The starting design was a 124-residue nanobody against an anti-anti-sigma regulatory factor from Labedaea rhizosphaerae. All structures and binding changes here were computed, not measured.

Target: MIRPAWDAGTPAVRVSRHRSDMTVVTVTGALDQPTVRALERVLRQDRTPRLIVDLSAVPELTPAAAGTISRAHARARAEQRRFSVVVPQRAAAKVLAATHAGPQLMRFLTLSDAMRETPPVLLR

Starting nanobody: QVQLVESGGGLVQAGGSLRLSCAASGRTYSIYAIGWFRQAPGKEREFVAAIDFVDGSTYYADSVKGRFTISRDNAKNTVYLQMNSLKPEDTAVYYCAADTAGGDPLDIKDYDYWGQGTQVTVSS

Predicted structure:
Amino acid sequence: MIRPAWDAGTPAVRVSRHRSDMTVVTVTGALDQPTVRALERVLRQDRTPRLIVDLSAVPELTPAAAGTISRAHARARAEQRRFSVVVPQRAAAKVLAATHAGPQLMRFLTLSDAMRETPPVLLR
Amino acid sequence: QVQLVESGGGLVQAGGSLRLSCAASGRTYSIYAIGWFRQAPGKEREFVAAIDFVDGSTYYADSVKGRFTISRDNAKNTVYLQMNSLKPEDTAVYYCAADTAGGDPLDIKDYDYWGQGTQVTVSS
């Protein structure tokens, strides 16, 4: 976890584990360089079968953040793990949709949908 | 990717009503908006109505306001277009379309998935 200099208690990247099979990584606020590095570290270390990145509190994505998401998606596919993002913000959604892997990325409007209703598995 | 199937079209007398359905299936990616468009013979495809899946806002072309109502079944990825007080000029092939990239609900170019269309014919 990386904290901005002004931060007295609210982590920008928070990890929540749900049983043994699902991890939710929650990002808040602007994705500055330290936050993107923390996000990449967390996503590279997670090995749970289901990984959800919740971007609902992120108003827009930088190219660096989109790159981190794309790499995590590619890694999960290679390991046959499920990877999805929660992205209700249209500006952030457009950035993700424009990436090479964007059409294959599972996206949800709410965390509840991502956690409750796993979409049909696309065979790889 | 996303498959859209329209139904409910047919022949109806002027002043009558029809209800069109648009069922979304396939991948359960986020849908940011569903729109209805129509194309009369010899004319360009034009916007009819849209519903924003993020905030529930609805949009209507001026020519259909007060007569057409777009709605969504919250339990399904199904959108309805209730068409009341039908006129001969409403005769067209009606298409539903989905925006999965976070575009503008009013802009036909921002819809990336399209159904095959259903014919609506309004006799005088």

Numbering runs sequentially along each chain, without an antibody scheme. The nanobody's CDR1 lay along the target's loop from Pro103 to Leu109, and its Tyr32 reached between that loop and a neighbouring helix. Target Arg90, in that helix, formed salt bridges with the nanobody's Asp52 (CDR2) and Asp99 (CDR3).

## Step 1: S30D

S30D on the target: probable improvement. In CDR1, Ser30 had shared a backbone hydrogen bond with target Arg107 and rested against Phe108 and Leu109. Asp30 instead leaned on Arg107 and formed a salt bridge, a plausible source of the gain. The pose also shifted: the nanobody's Tyr29 left target Pro103 for Phe108, and its Ala101 lost a backbone bond to Lys94. This became the current lead.

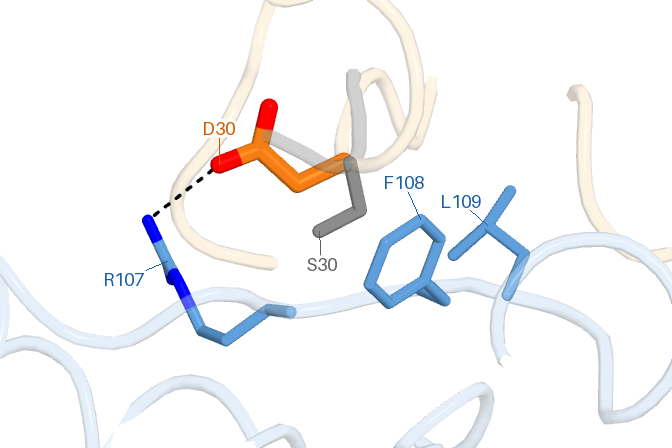
S30D near target Arg107, Phe108 and Leu109, with the old side chain gray, the new one orange and target residues blue. Throughout, dashed lines are the polar contacts of just the one model drawn; the text follows the consensus of the predictions, so the two can differ.

## Step 2: A33Q/G102V

The predicted effect of A33Q/G102V was much weaker binding. Ala33 (CDR1) had only grazed target Arg90, and Gly102 (CDR3) had skimmed Arg90, Ala93 and Lys94. The variant could not be placed reliably. Either larger side chain may have crowded the helix.

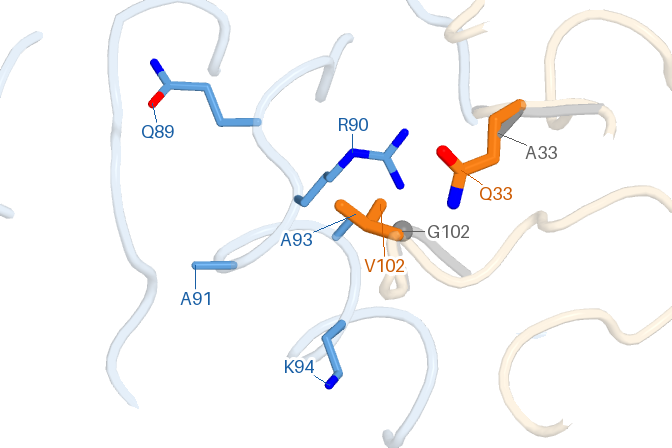
A33Q/G102V laid onto the earlier pose, near target Arg90, Ala93 and Lys94.

## Step 3: R27Y

Predicted affinity after R27Y: sharply reduced. Arg27 in CDR1 had hydrogen-bonded to the backbone of target Pro103 and Leu105, despite sitting near the like-charged Arg107. Tyrosine removed that repulsion but gave no dependable pose, perhaps because this lead relied on those bonds.

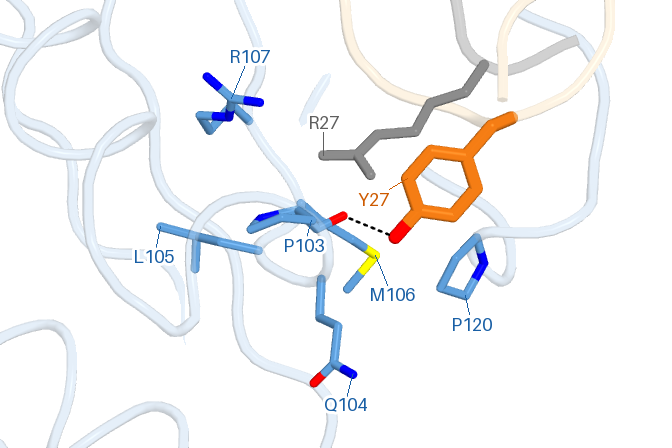
R27Y beside the target's loop from Pro103 to Arg107.

## Step 4: T100I

Given T100I, the model expected greatly diminished binding. Thr100 in CDR3 had made a hydrogen bond with target Arg107 involving the backbone. Isoleucine keeps threonine's branching but replaces its hydroxyl with more hydrocarbon, and the resulting pose was uncertain.

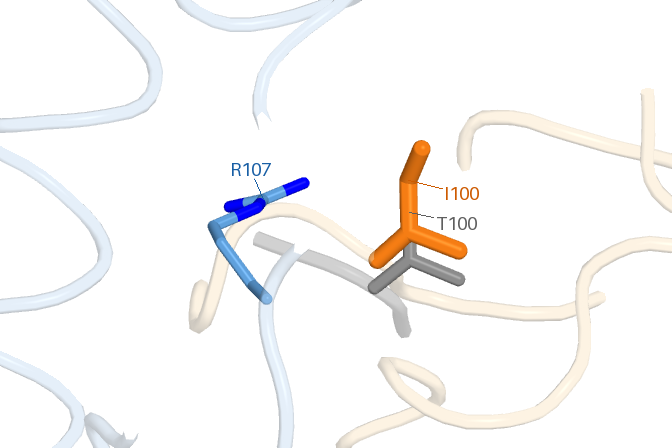
T100I next to target Arg107.

## Step 5: T100Y/G102Y

Carrying T100Y/G102Y, the nanobody was predicted to attach far less firmly. Two large rings entered CDR3, where Thr100 had bonded to target Arg107 and Gly102 had skirted the helix. No trustworthy pose emerged, and either ring could have been too bulky.

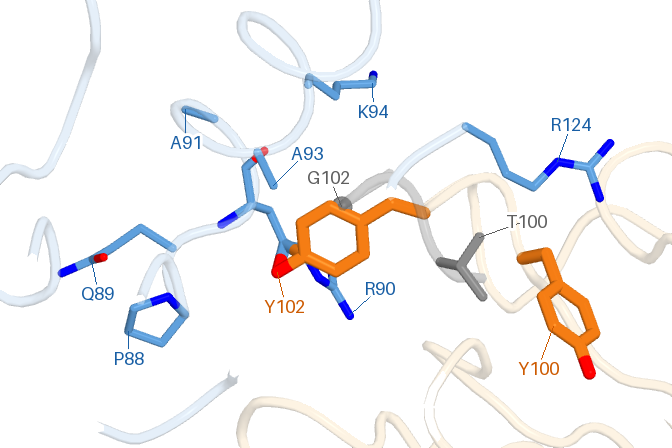
T100Y/G102Y with target residues including Arg90, Ala93 and Lys94.

## Step 6: D30S/V54G

In modelled binding, D30S/V54G was neither a gain nor a loss, and the current lead stayed. Ser30 gave up the salt bridge and only brushed target Arg107. In CDR2, Gly54 lost valine's snug contact with target Pro88 and Leu109. The contacts don't explain why these losses were tolerated, but neither interaction looked indispensable.

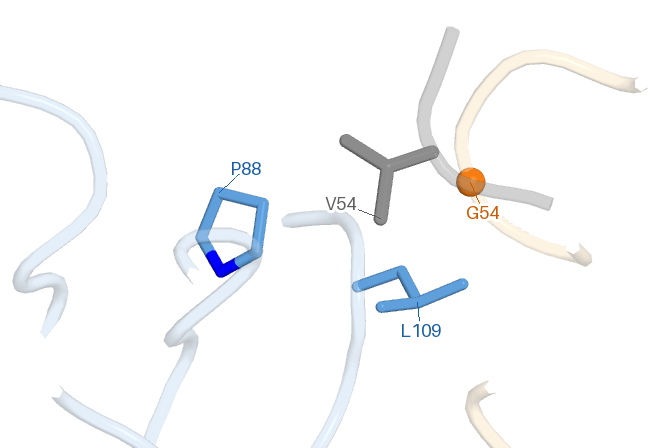
V54G near target Pro88 and Leu109.

## Step 7: T100I/A101S

T100I/A101S on the target: probable impairment. This time Ile100 kept the backbone bond with target Arg107, while Ser101, like alanine, stayed in faint contact with Ala93, Lys94, Ala97 and Arg107. These unchanged CDR3 contacts leave the decline unexplained. It was milder than with T100I alone, so serine may have partly compensated.

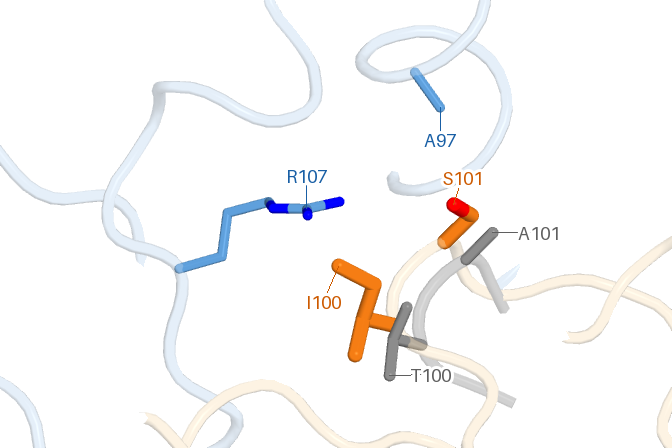
T100I/A101S near target Ala97 and Arg107.

## Step 8: Y32F

The expected effect of Y32F was far weaker binding. Tyr32 in CDR1 had nestled against target Pro88, Arg90, Ala93 and Leu109, with a hydrogen bond to the Val87 backbone and a backbone-mediated one to Arg90. Phenylalanine lacks only the hydroxyl, yet the pose became unreliable, suggesting that the bond to Val87 anchored the ring.

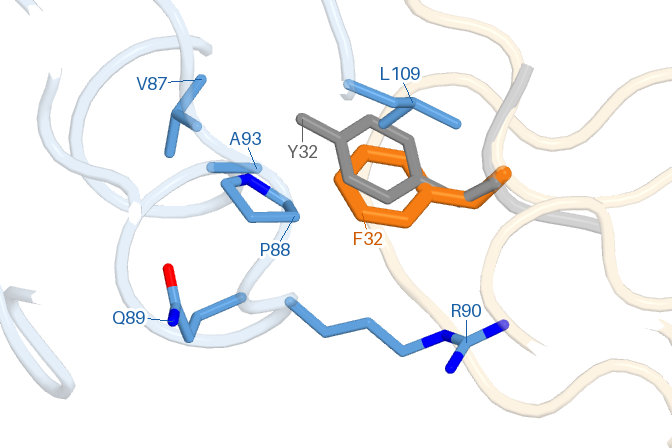
Y32F among target Val87, Pro88, Arg90, Ala93 and Leu109.

## Step 9: Y29S/Y32F

Computed affinity after Y29S/Y32F: greatly reduced. Besides losing the Tyr32 hydroxyl, CDR1 lost the ring of Tyr29, which had lain against target Phe108 while its backbone bonded to that of Leu109. No convincing pose was found. Since Y32F alone already did this, the step said little about Tyr29.

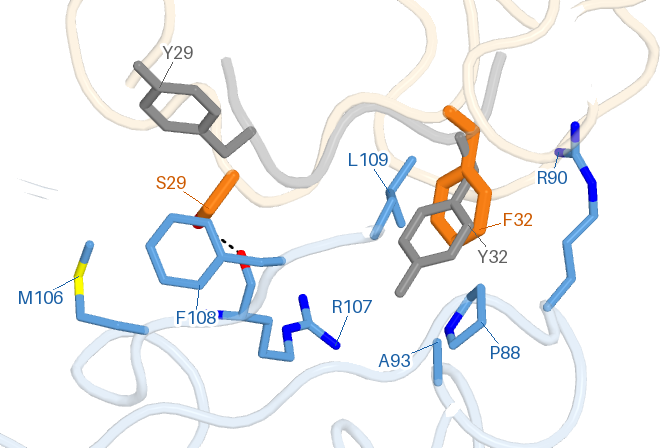
Y29S/Y32F near target Pro88, Arg90, Phe108 and Leu109.

## Step 10: Y32W

Given Y32W, the model expected diminished binding, though the drop was smaller than with phenylalanine. The placement was again uncertain. Tryptophan can donate a hydrogen bond, but its larger ring probably could not reproduce tyrosine's fit and reach toward target Val87.

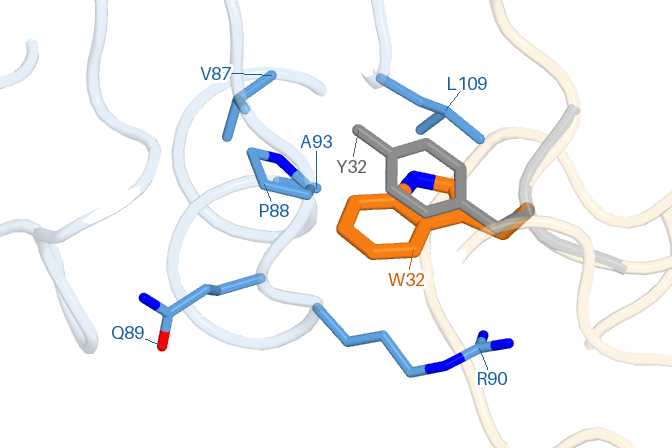
Y32W laid onto the earlier pose, among target Val87, Pro88, Arg90 and Leu109.

## Step 11: I31L/G103D

Carrying I31L/G103D, the nanobody was expected to attach much less firmly. Ile31 (CDR1) had hardly met target Leu109, whereas Gly103 (CDR3) had bonded to Arg90 through its backbone. An acid near arginine sounds attractive, but the variant had no reliable pose. The loop may need glycine's flexibility, although I31L could also be responsible.

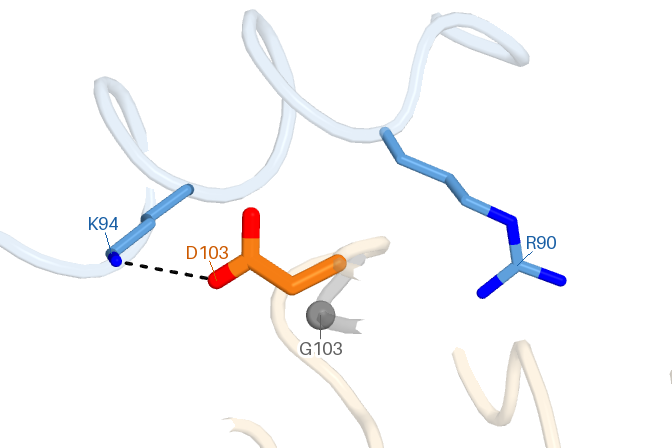
G103D near target Arg90 and Lys94.

## Step 12: A33S/D99E

In predicted binding, A33S/D99E was an improvement and became the current lead. Ser33 in CDR1 only grazed target Arg90, as alanine had, and Glu99 in CDR3 kept the salt bridge to it. The longer acid might have met the arginine more comfortably, but the contacts show no clear cause and neither edit was tried alone.

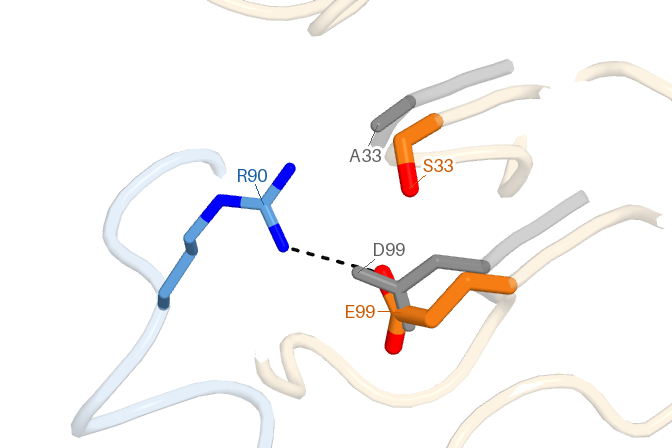
A33S/D99E around target Arg90.

## Step 13: D30I/G103A

D30I/G103A on the target: probable severe impairment, with no dependable pose. Isoleucine removed the charge that had paired with target Arg107, and alanine added a methyl where the nanobody's Gly103 had bonded to Arg90. Step 6 tolerated losing that charge, so isoleucine's greasy bulk or the loss of glycine seems the likelier cause.

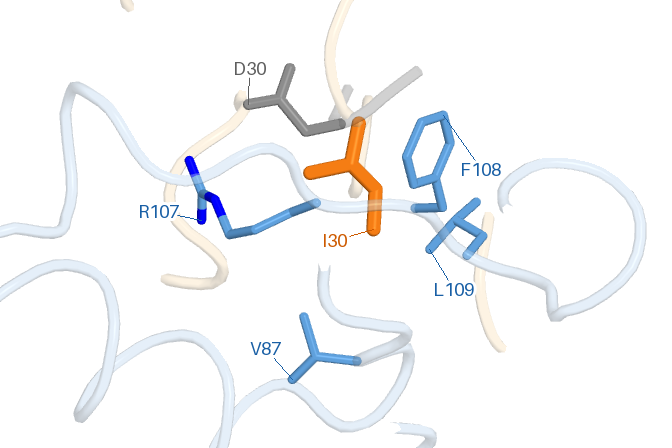
D30I near target Arg107, Phe108 and Leu109.

## Step 14: E99T/A101W

The modelled effect of E99T/A101W was much weaker binding. In CDR3, threonine could not replace Glu99's salt bridge to target Arg90. Tryptophan added bulk at Ala101, which in this lead shared a backbone bond with target Lys94. Either could account for the uncertain pose.

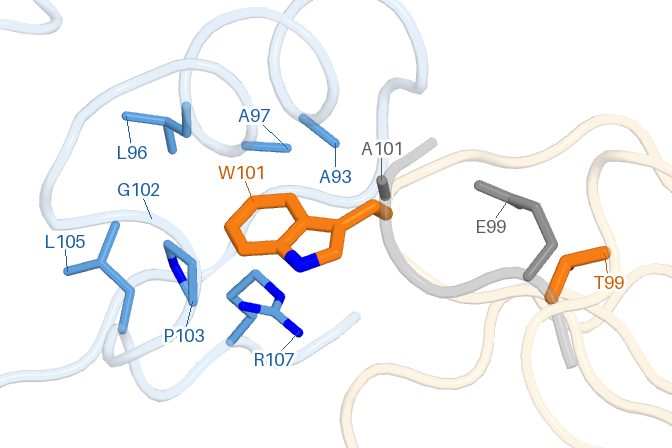
E99T/A101W with target residues including Ala93, Ala97 and Arg107.

## Step 15: R27Y/F53G

Predicted affinity after R27Y/F53G: greatly improved, making this the current lead. By now Arg27 only brushed target Gln104 and Met106. Tyr27 settled against Met106 and hydrogen-bonded to the Arg107 backbone. In CDR2, Gly53 stayed as marginal to target Leu109 as phenylalanine had been, while the nanobody's Ser33 gained a hydrogen bond to Arg90.

The contrast with step 3 suggests that context mattered. Arg27 had no hydrogen bonds left to lose, and removing Phe53 may have let the loops relax. Neither edit can take sole credit.

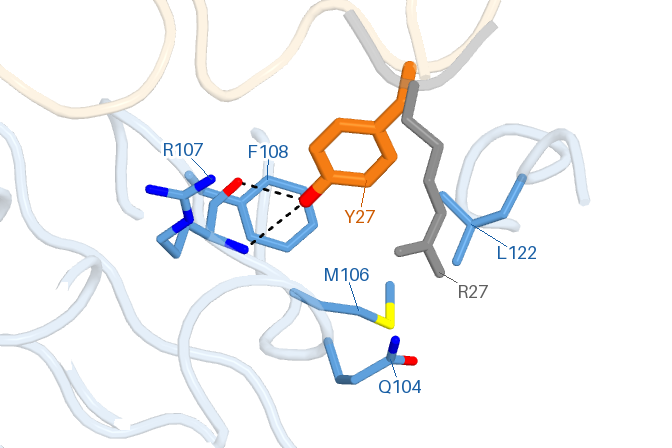
R27Y near target Gln104, Met106 and Arg107.

## Step 16: V54F/G102S

Given V54F/G102S, the model expected greatly diminished binding. The pose shifted, and Phe54 in CDR2 kept valine's contact with target Pro88 but lost Leu109. Ser102 in CDR3 skimmed target Arg90, Ala93 and Lys94, as glycine had. Added bulk at either position may have displaced the nanobody.

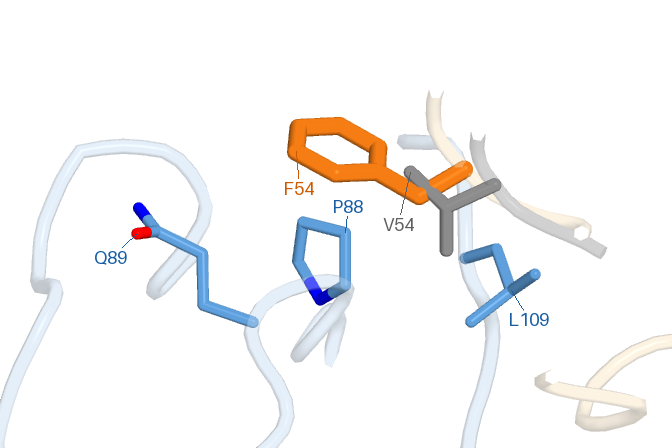
V54F near target Pro88, Gln89 and Leu109.

## What this target wants

The best design came from step 15 and carried R27Y/S30D/A33S/F53G/D99E. It had a confidently modelled interface and was predicted to bind far better than the start.

Final nanobody: QVQLVESGGGLVQAGGSLRLSCAASGYTYDIYSIGWFRQAPGKEREFVAAIDGVDGSTYYADSVKGRFTISRDNAKNTVYLQMNSLKPEDTAVYYCAAETAGGDPLDIKDYDYWGQGTQVTVSS

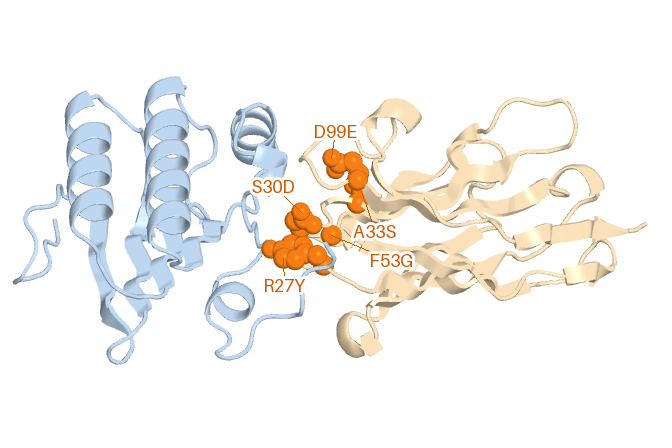
The final complex, with the target pale blue, the nanobody pale orange and side chains that differ from the start as orange spheres.

The predictions favor surrounding target Arg90 with acids at nanobody positions 52 and 99, a small hydrogen-bonding serine at 33, and contacts from Gly103 and Pro105. They also favor tyrosine at 32, with its ring between target Pro88, Ala93 and Leu109 and its hydroxyl available to the Val87 backbone.

Along the target's loop, the favored arrangement puts the nanobody's Tyr29 against Phe108, with Asp30 and Thr100 at Arg107. Tyr27 against target Met106 helped only alongside Gly53 in the later background. Valine at 54 covers target Pro88 and Leu109, though glycine was tolerated in one pair of edits.

The predictions argue against replacing Tyr32, even with another aromatic, and against enlarging the nanobody's CDR3 residues 100 to 103. Every variant that enlarged one of them fared worse, although most carried a second edit that may share the blame.